# Changes to a minibinder against NinB

The target was the NinB protein from Burkholderiales.

Target sequence: MSDAFDRICRTKEQAHEAARQGYAHAQAILSNGAPVRVLVEQQEDDRSVQQNRFYWGPVLSEISEQAVIEGQRWVSEAWHELFRRQFLGYEVVKVRVAGKKRPTIIRRLRSTTKLKVRAMGNYLDQVQAFAATDLGVRFSVPKWQEYQG

Starting binder sequence: NELKEEIARLKQILADIEEQLANLPRRVAESYNPEVASNTSDEELEEALKKLFKSKGIDYELLPIMYEVNKKKLREVIEELEEEEAQ

Backbone model:
Amino acid sequence: MSDAFDRICRTKEQAHEAARQGYAHAQAILSNGAPVRVLVEQQEDDRSVQQNRFYWGPVLSEISEQAVIEGQRWVSEAWHELFRRQFLGYEVVKVRVAGKKRPTIIRRLRSTTKLKVRAMGNYLDQVQAFAATDLGVRFSVPKWQEYQG
Amino acid sequence: NELKEEIARLKQILADIEEQLANLPRRVAESYNPEVASNTSDEELEEALKKLFKSKGIDYELLPIMYEVNKKKLREVIEELEEEEAQ
Repeated sequence: MSDAFDRICRTKEQAHEAARQGYAHAQAILSNGAPVRVLVEQQEDDRSVQQNRFYWGPVLSEISEQAVIEGQRWVSEAWHELFRRQFLGYEVVKVRVAGKKRPTIIRRLRSTTKLKVRAMGNYLDQVQAFAATDLGVRFSVPKWQEYQG
Repeated sequence: NELKEEIARLKQILADIEEQLANLPRRVAESYNPEVASNTSDEELEEALKKLFKSKGIDYELLPIMYEVNKKKLREVIEELEEEEAQ
């Protein structure tokens, strides 16, 4: 029983069949006296994972190592905060607040974790172009599609 | 003992960052032109620095954020090393 039951489902019919098969797998484990954990979570796109690893890996790391502002280098997290403000910026959100008739309008800083593959790709292109042109950074991997981290 | 020395060094760097952040407009202006910095108000320096950094492709107002993030990371490293020393 070293193998977990793990299935990717893209339709309701696939989810129903996976649930049926998972229940049978769980019954076998329980019959042997062992406990079972059941986990259902949203499947993350493999391209999104690759893009995120590329961003936090070579992109931010190589900028952190090579770029100098104010006579010093900065951690990857500092560059991340700079880039998301510079290239993604804020969005306007309407929020209902108890006791008010009209929704309150607030600004919310956009997050890279909510970007879909195409938008994240564009963001990466903007970051790398800026870093190469304005910060003098040379990247070992020019495109997220080529990153095998 | 080397661990205690490393912790002390990192704490000094953290203190330096806090001082730099508290005096950011004037400290940056001094690195570029000390004489002008001494004769110019903080507000005028900040406006001039915003224009200078914009020409470099960087929003000057984002520098404090970068300092705070660097400072937070340094604190995390210090705390981790202090836990190791205590064991």

All structures and binding effects described here were computed rather than measured.

## Step 1: S31R

When S31R was introduced into the binder, predicted binding stayed about the same. S31, in helix 2, had no stable target contact, while arginine formed a salt bridge with target E70 and hydrogen-bonded to its backbone. The contacts did not explain the lack of gain. The starting sequence remained the template, the best design so far.

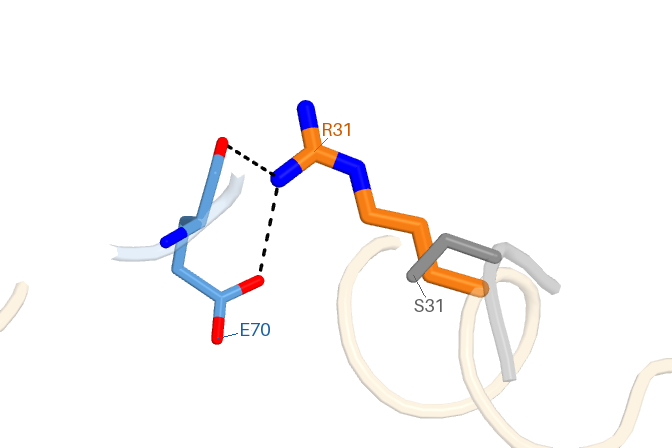
S31R beside target E70, with the old side chain gray, the new one orange and the target blue. Each close-up shows one of several predicted models, with close polar atoms joined by dashes; only those that persist from model to model count as bonds in the text.

## Step 2: R27F and L63F

The sequence containing R27F and L63F was predicted to bind more loosely and was dropped. R27 in helix 2 had made no lasting contact, and L63 in helix 5 had only grazed target I69 and E70. The variant could not be placed reliably on the target, which such marginal contacts did not explain.

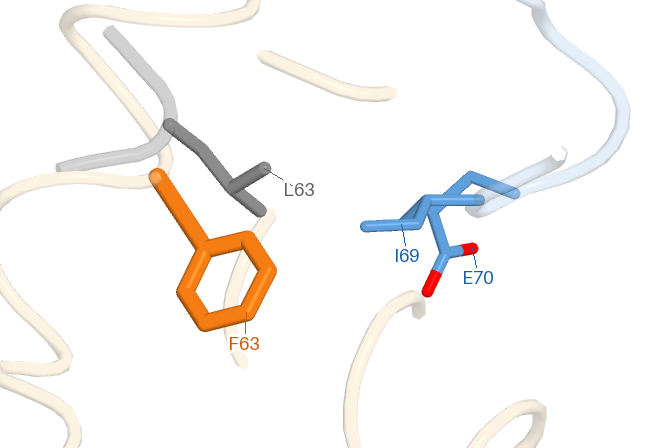
L63F near target I69 and E70.

## Step 3: L62I and Y67R

Bottom line on L62I and Y67R: poorer predicted binding, so the template stood. In helix 5, L62 had rested against target L82 and R85, while Y67 had touched target W74 and hydrogen-bonded to target E70. The new binding mode was uncertain. Losing the aromatic ring or reshaping the leucine could have disturbed the fit.

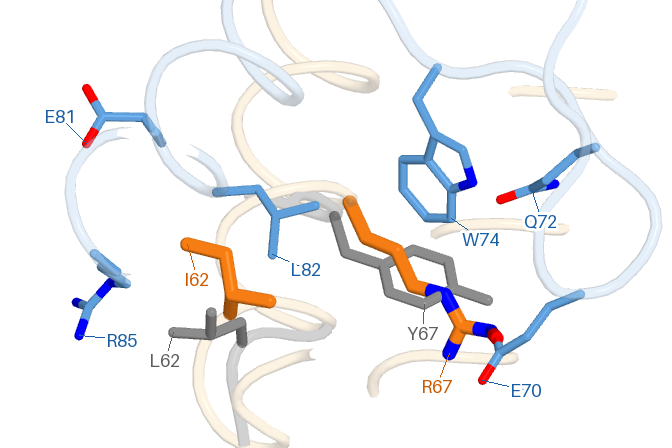
L62I and Y67R with target E70, W74, L82 and R85.

## Step 4: I65W

With I65W, the binder was expected to bind less tightly, and the change was discarded. I65 in helix 5 had lain against target R85, whose long side chain offers a partly nonpolar surface. Tryptophan gave no dependable complex, perhaps because its ring was too bulky there.

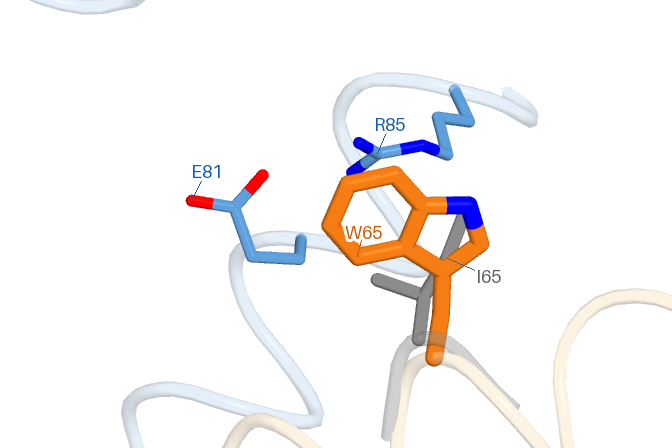
I65W beside target E81 and R85.

## Step 5: V28K

V28K counted as a loser for predicted binding and was not kept. V28 in helix 2 had nestled against target E70. Although lysine could in principle pair with that glutamate, no clear binding mode emerged, suggesting that a compact side chain mattered more here than opposite charge.

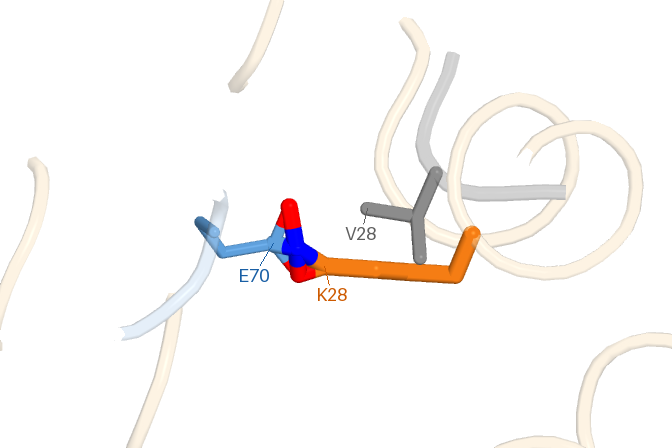
V28K beside target E70.

## Step 6: F53M and I58R

Introducing F53M and I58R weakened predicted binding, leaving the template unchanged. F53 in helix 4 had brushed target I69 and E70, and loop residue I58 had sat against target I69 and F130. The variant's placement was unreliable. A charge in that hydrophobic patch was a plausible cause, though neither change was tried alone.

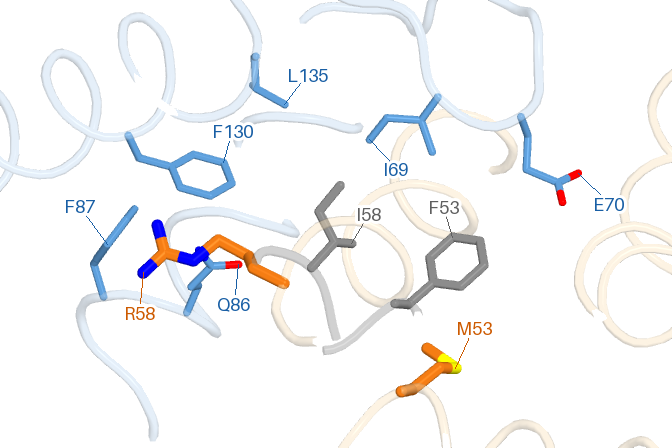
I58R and F53M, overlaid on the template's pose, near target I69, E70 and F130.

## Step 7: L62I and V69P

The sequence containing L62I and V69P bound more loosely in the prediction and was set aside. Binder V69 had touched target E77 and A78, and binder L62 target L82 and R85. No trustworthy complex was obtained. Proline lacks a backbone NH and may have distorted helix 5, although L62I could also have contributed.

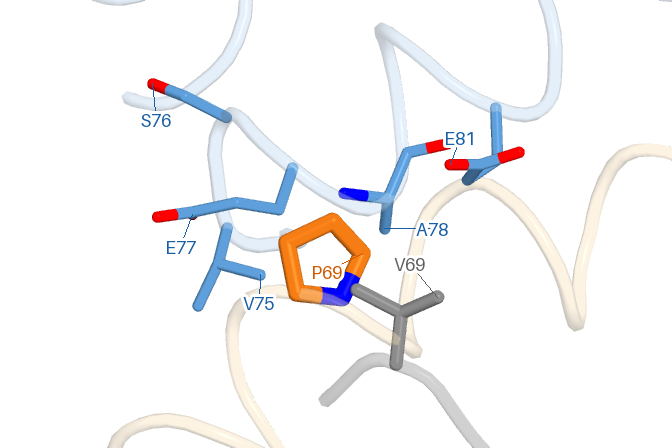
V69P, overlaid on the template's pose, near target E77, A78 and E81.

## Step 8: M66I and V69I

The verdict on M66I and V69I was poorer computed binding, and neither was retained. M66 in helix 5 had reached among target W74, A78, W79 and L82, with binder V69 alongside on target E77 and A78. The new contacts were uncertain. Shorter, branched isoleucine may have failed to fill the site that flexible methionine occupied.

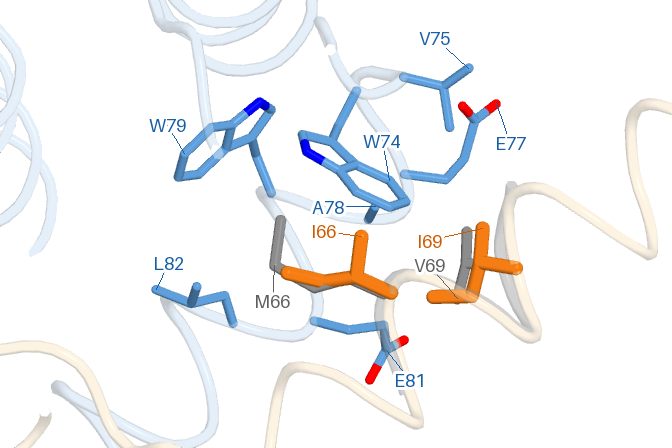
M66I and V69I with target W74, E77, A78, W79 and L82.

## Step 9: F53Y and I58H

With F53Y and I58H, looser binding was expected, so the template stayed. Binder F53 had only skimmed target I69 and E70, whereas I58 had made hydrophobic contact with target I69 and F130. The variant found no convincing position, possibly because polar histidine suited that patch poorly.

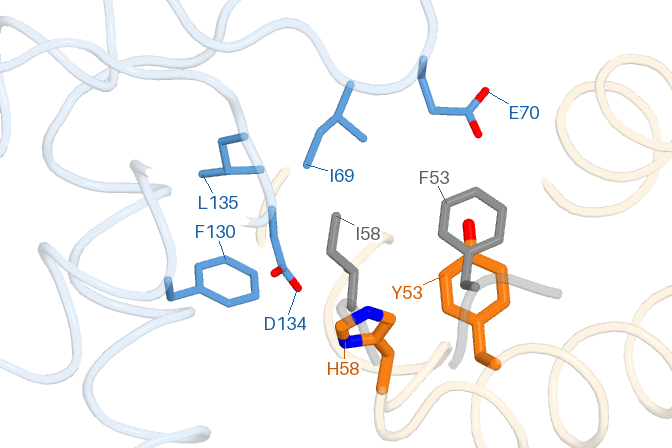
I58H and F53Y near target I69, E70 and F130.

## Step 10: N70R and K73E

N70R with K73E was a losing pair for predicted binding and was dropped. In helix 5, N70 had contacted target W74 and V75 and hydrogen-bonded to the V75 backbone, while K73 had touched V75 and formed a salt bridge with target E77. The new complex was poorly defined. Glutamate may have repelled E77, or arginine may have crowded the target loop.

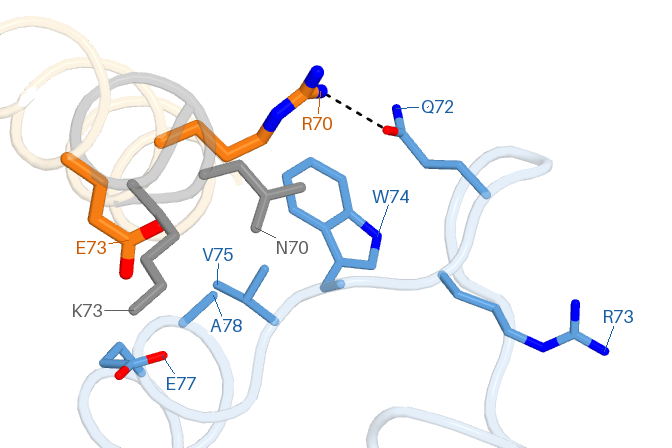
N70R and K73E with target W74, V75 and E77.

## Step 11: I13E and N70Q

When I13E and N70Q were introduced, predicted binding improved greatly, and this variant became the template. Binder Q70 kept asparagine's contacts with target W74 and V75 and added a hydrogen bond to the backbone of target R73. Binder Y32 also gained a hydrogen bond to target E70. Position 13, in helix 1, had no stable contact before or after. Glutamine's longer reach toward the loop backbone was therefore the likelier explanation, though it was not isolated.

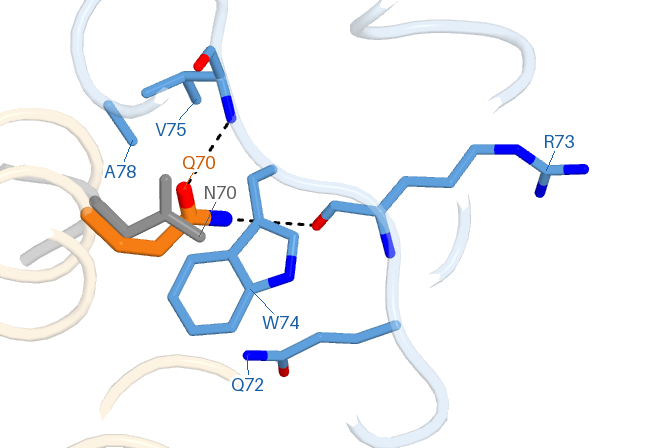
N70Q with target R73, W74 and V75.

## Step 12: F53I and L62I

The sequence containing F53I and L62I was predicted to bind more loosely than the new template and was not kept. Position 53 lost its contact with target E70, while position 62 still met target L82 and R85. Elsewhere, binder Y32 lost its hydrogen bond to E70 and binder V69 left target E81. New contacts, a salt bridge from binder R27 to E70 and packing of binder I58 against L82, apparently did not compensate.

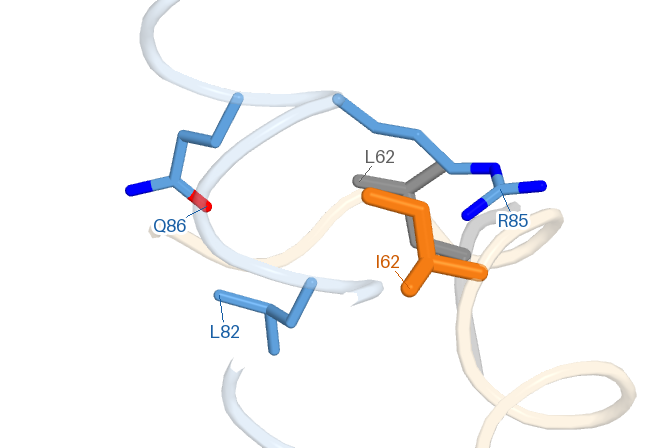
L62I with target L82, R85 and Q86.

## Step 13: I65E and Y67W

Bottom line on I65E and Y67W: far poorer predicted binding, and both were discarded. Binder I65 had leaned on target R85, and Y67 on target W74. Despite the possibility of glutamate pairing with R85, no reliable arrangement emerged. Lost nonpolar packing at 65 or excess bulk at 67 could have been responsible.

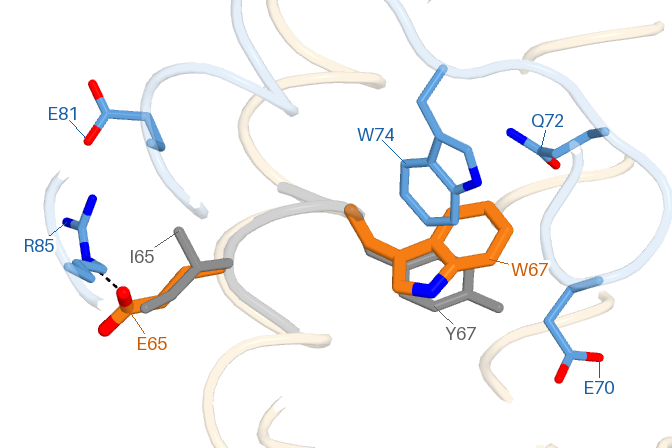
I65E and Y67W with target E70, W74, E81 and R85.

## Step 14: S31R

With S31R on the current template, the binder was expected to bind more tightly, and the change was carried forward. Serine had only grazed target E70, whereas arginine lay against it. Target Q86 also gained a hydrogen bond from the backbone of binder D59 and contact with binder L62. The same change had been neutral in step 1, so its value apparently depended on the changes adopted since.

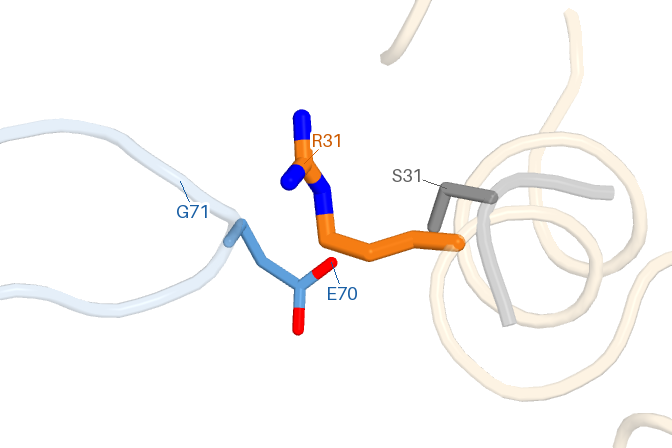
S31R beside target E70 and G71.

## Step 15: V69I and Q70W

V69I with Q70W lost heavily on predicted binding, and the template stood. Binder V69 had touched target E77, A78 and E81, and Q70 had hydrogen-bonded to the backbone of target R73 and V75. The variant could not be positioned with confidence. Tryptophan probably could not reproduce the amide's bonds, though V69I may have shared the blame.

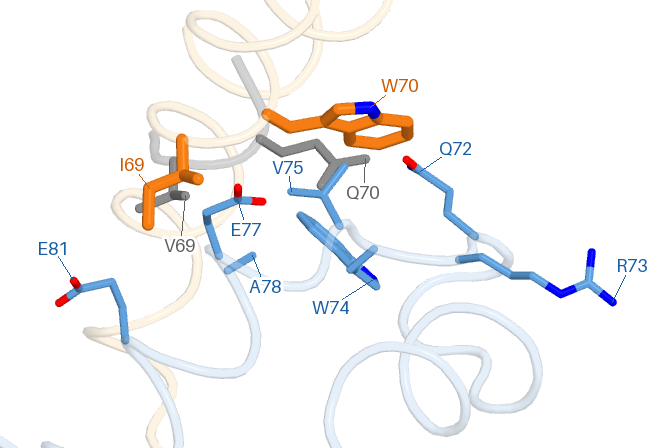
V69I and Q70W with target R73, W74, V75, E77 and A78.

## Step 16: D59E and L62I

Introducing D59E and L62I weakened modelled binding, so neither was adopted. Both positions lost target Q86: the backbone hydrogen bond from loop residue 59 disappeared, and I62 reached only target L82 and R85. Binder F53, I58 and V69 also parted from target E70, I69 and E81, respectively, suggesting a shift across the interface.

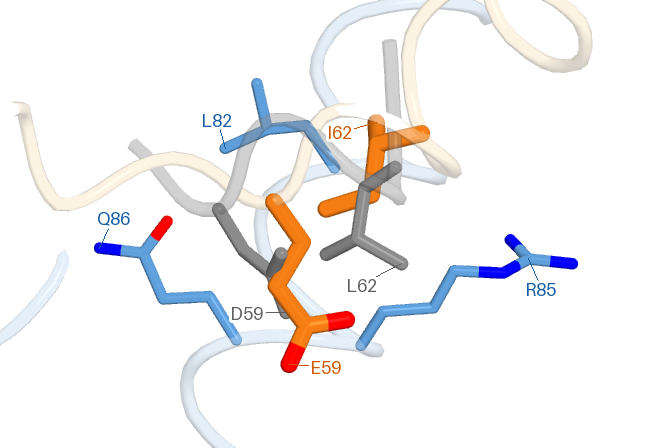
D59E and L62I with target L82, R85 and Q86.

## Step 17: V69T and K72A

The sequence containing V69T and K72A was predicted to bind about as tightly as the template, which it did not replace. Threonine, similar to valine in shape, kept the contacts with target E77, A78 and E81. Binder position 72 made no persistent contact as either lysine or alanine.

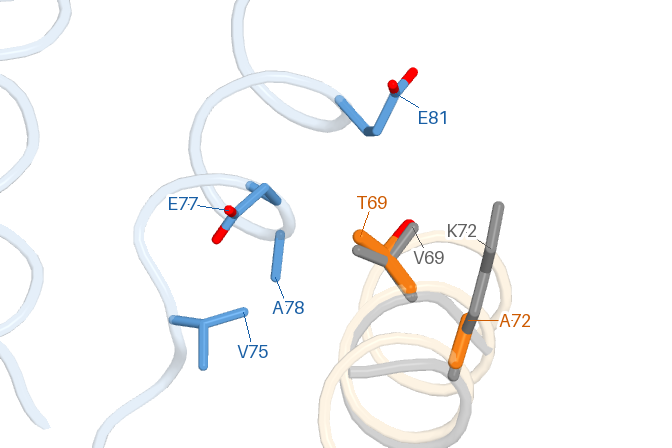
V69T and K72A near target E77, A78 and E81.

## Step 18: N23D and F53Y

The verdict on N23D and F53Y was improved predicted binding, and both were kept. Binder F53 had rested against target E70, and tyrosine, with its added hydroxyl, hydrogen-bonded to it. Position 23 in helix 1 had no stable contact either way. F53Y was thus the likelier contributor, which also pointed to I58H as the problem in step 9, though neither inference was tested alone.

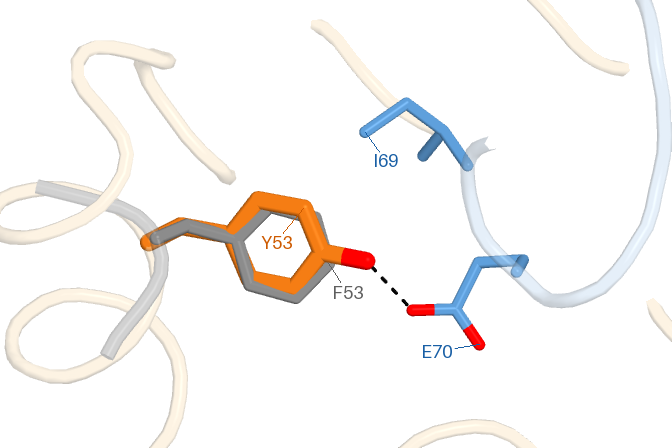
F53Y beside target I69 and E70.

## Combined changes: I13E, N23D, S31R, F53Y and N70Q

The step 18 variant was best overall, with a confidently modelled interface and far better predicted binding than the start.

Final binder sequence: NELKEEIARLKQELADIEEQLADLPRRVAERYNPEVASNTSDEELEEALKKLYKSKGIDYELLPIMYEVQKKKLREVIEELEEEEAQ

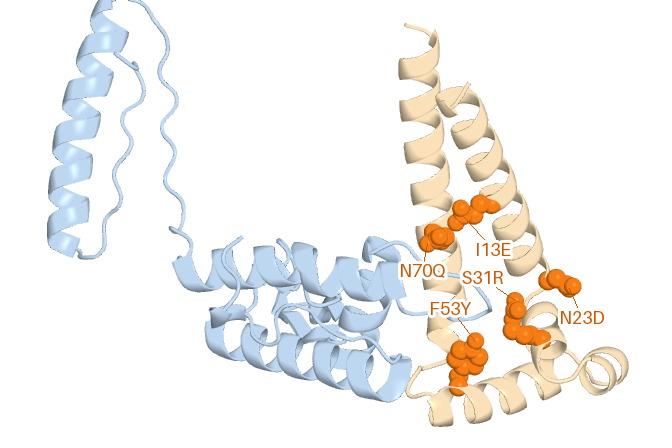
The final complex, with the target pale blue, the binder pale orange and changed side chains as orange spheres.

## What the predictions favored

Along binder helix 5, the predictions favored nonpolar packing: M66 among target W74, A78, W79 and L82, L62 and I65 against target R85, and aromatic Y67 against W74. Position 69 suited a small side chain, valine or threonine. Glutamine at 70 hydrogen-bonded to the target V75 backbone, and positively charged K73 paired with target E77. In the preceding binder loop, hydrophobic I58 covered target I69 and F130, while the G57 and D59 backbones bonded to target Q86.

Target E70 was best served by a cluster of binder residues: compact V28, hydrogen-bonding Y32 and Y53, and R31, which formed a salt bridge with it in the final model.

The predictions argued against lysine at binder position 28 and tryptophan at 65. On the weaker evidence of paired changes, they also disfavored nonaromatic residues at 53, polar or charged ones at 58, isoleucine at 62, 66 or 69, proline at 69, arginine or tryptophan at 67 or 70, and glutamate at 65 or 73.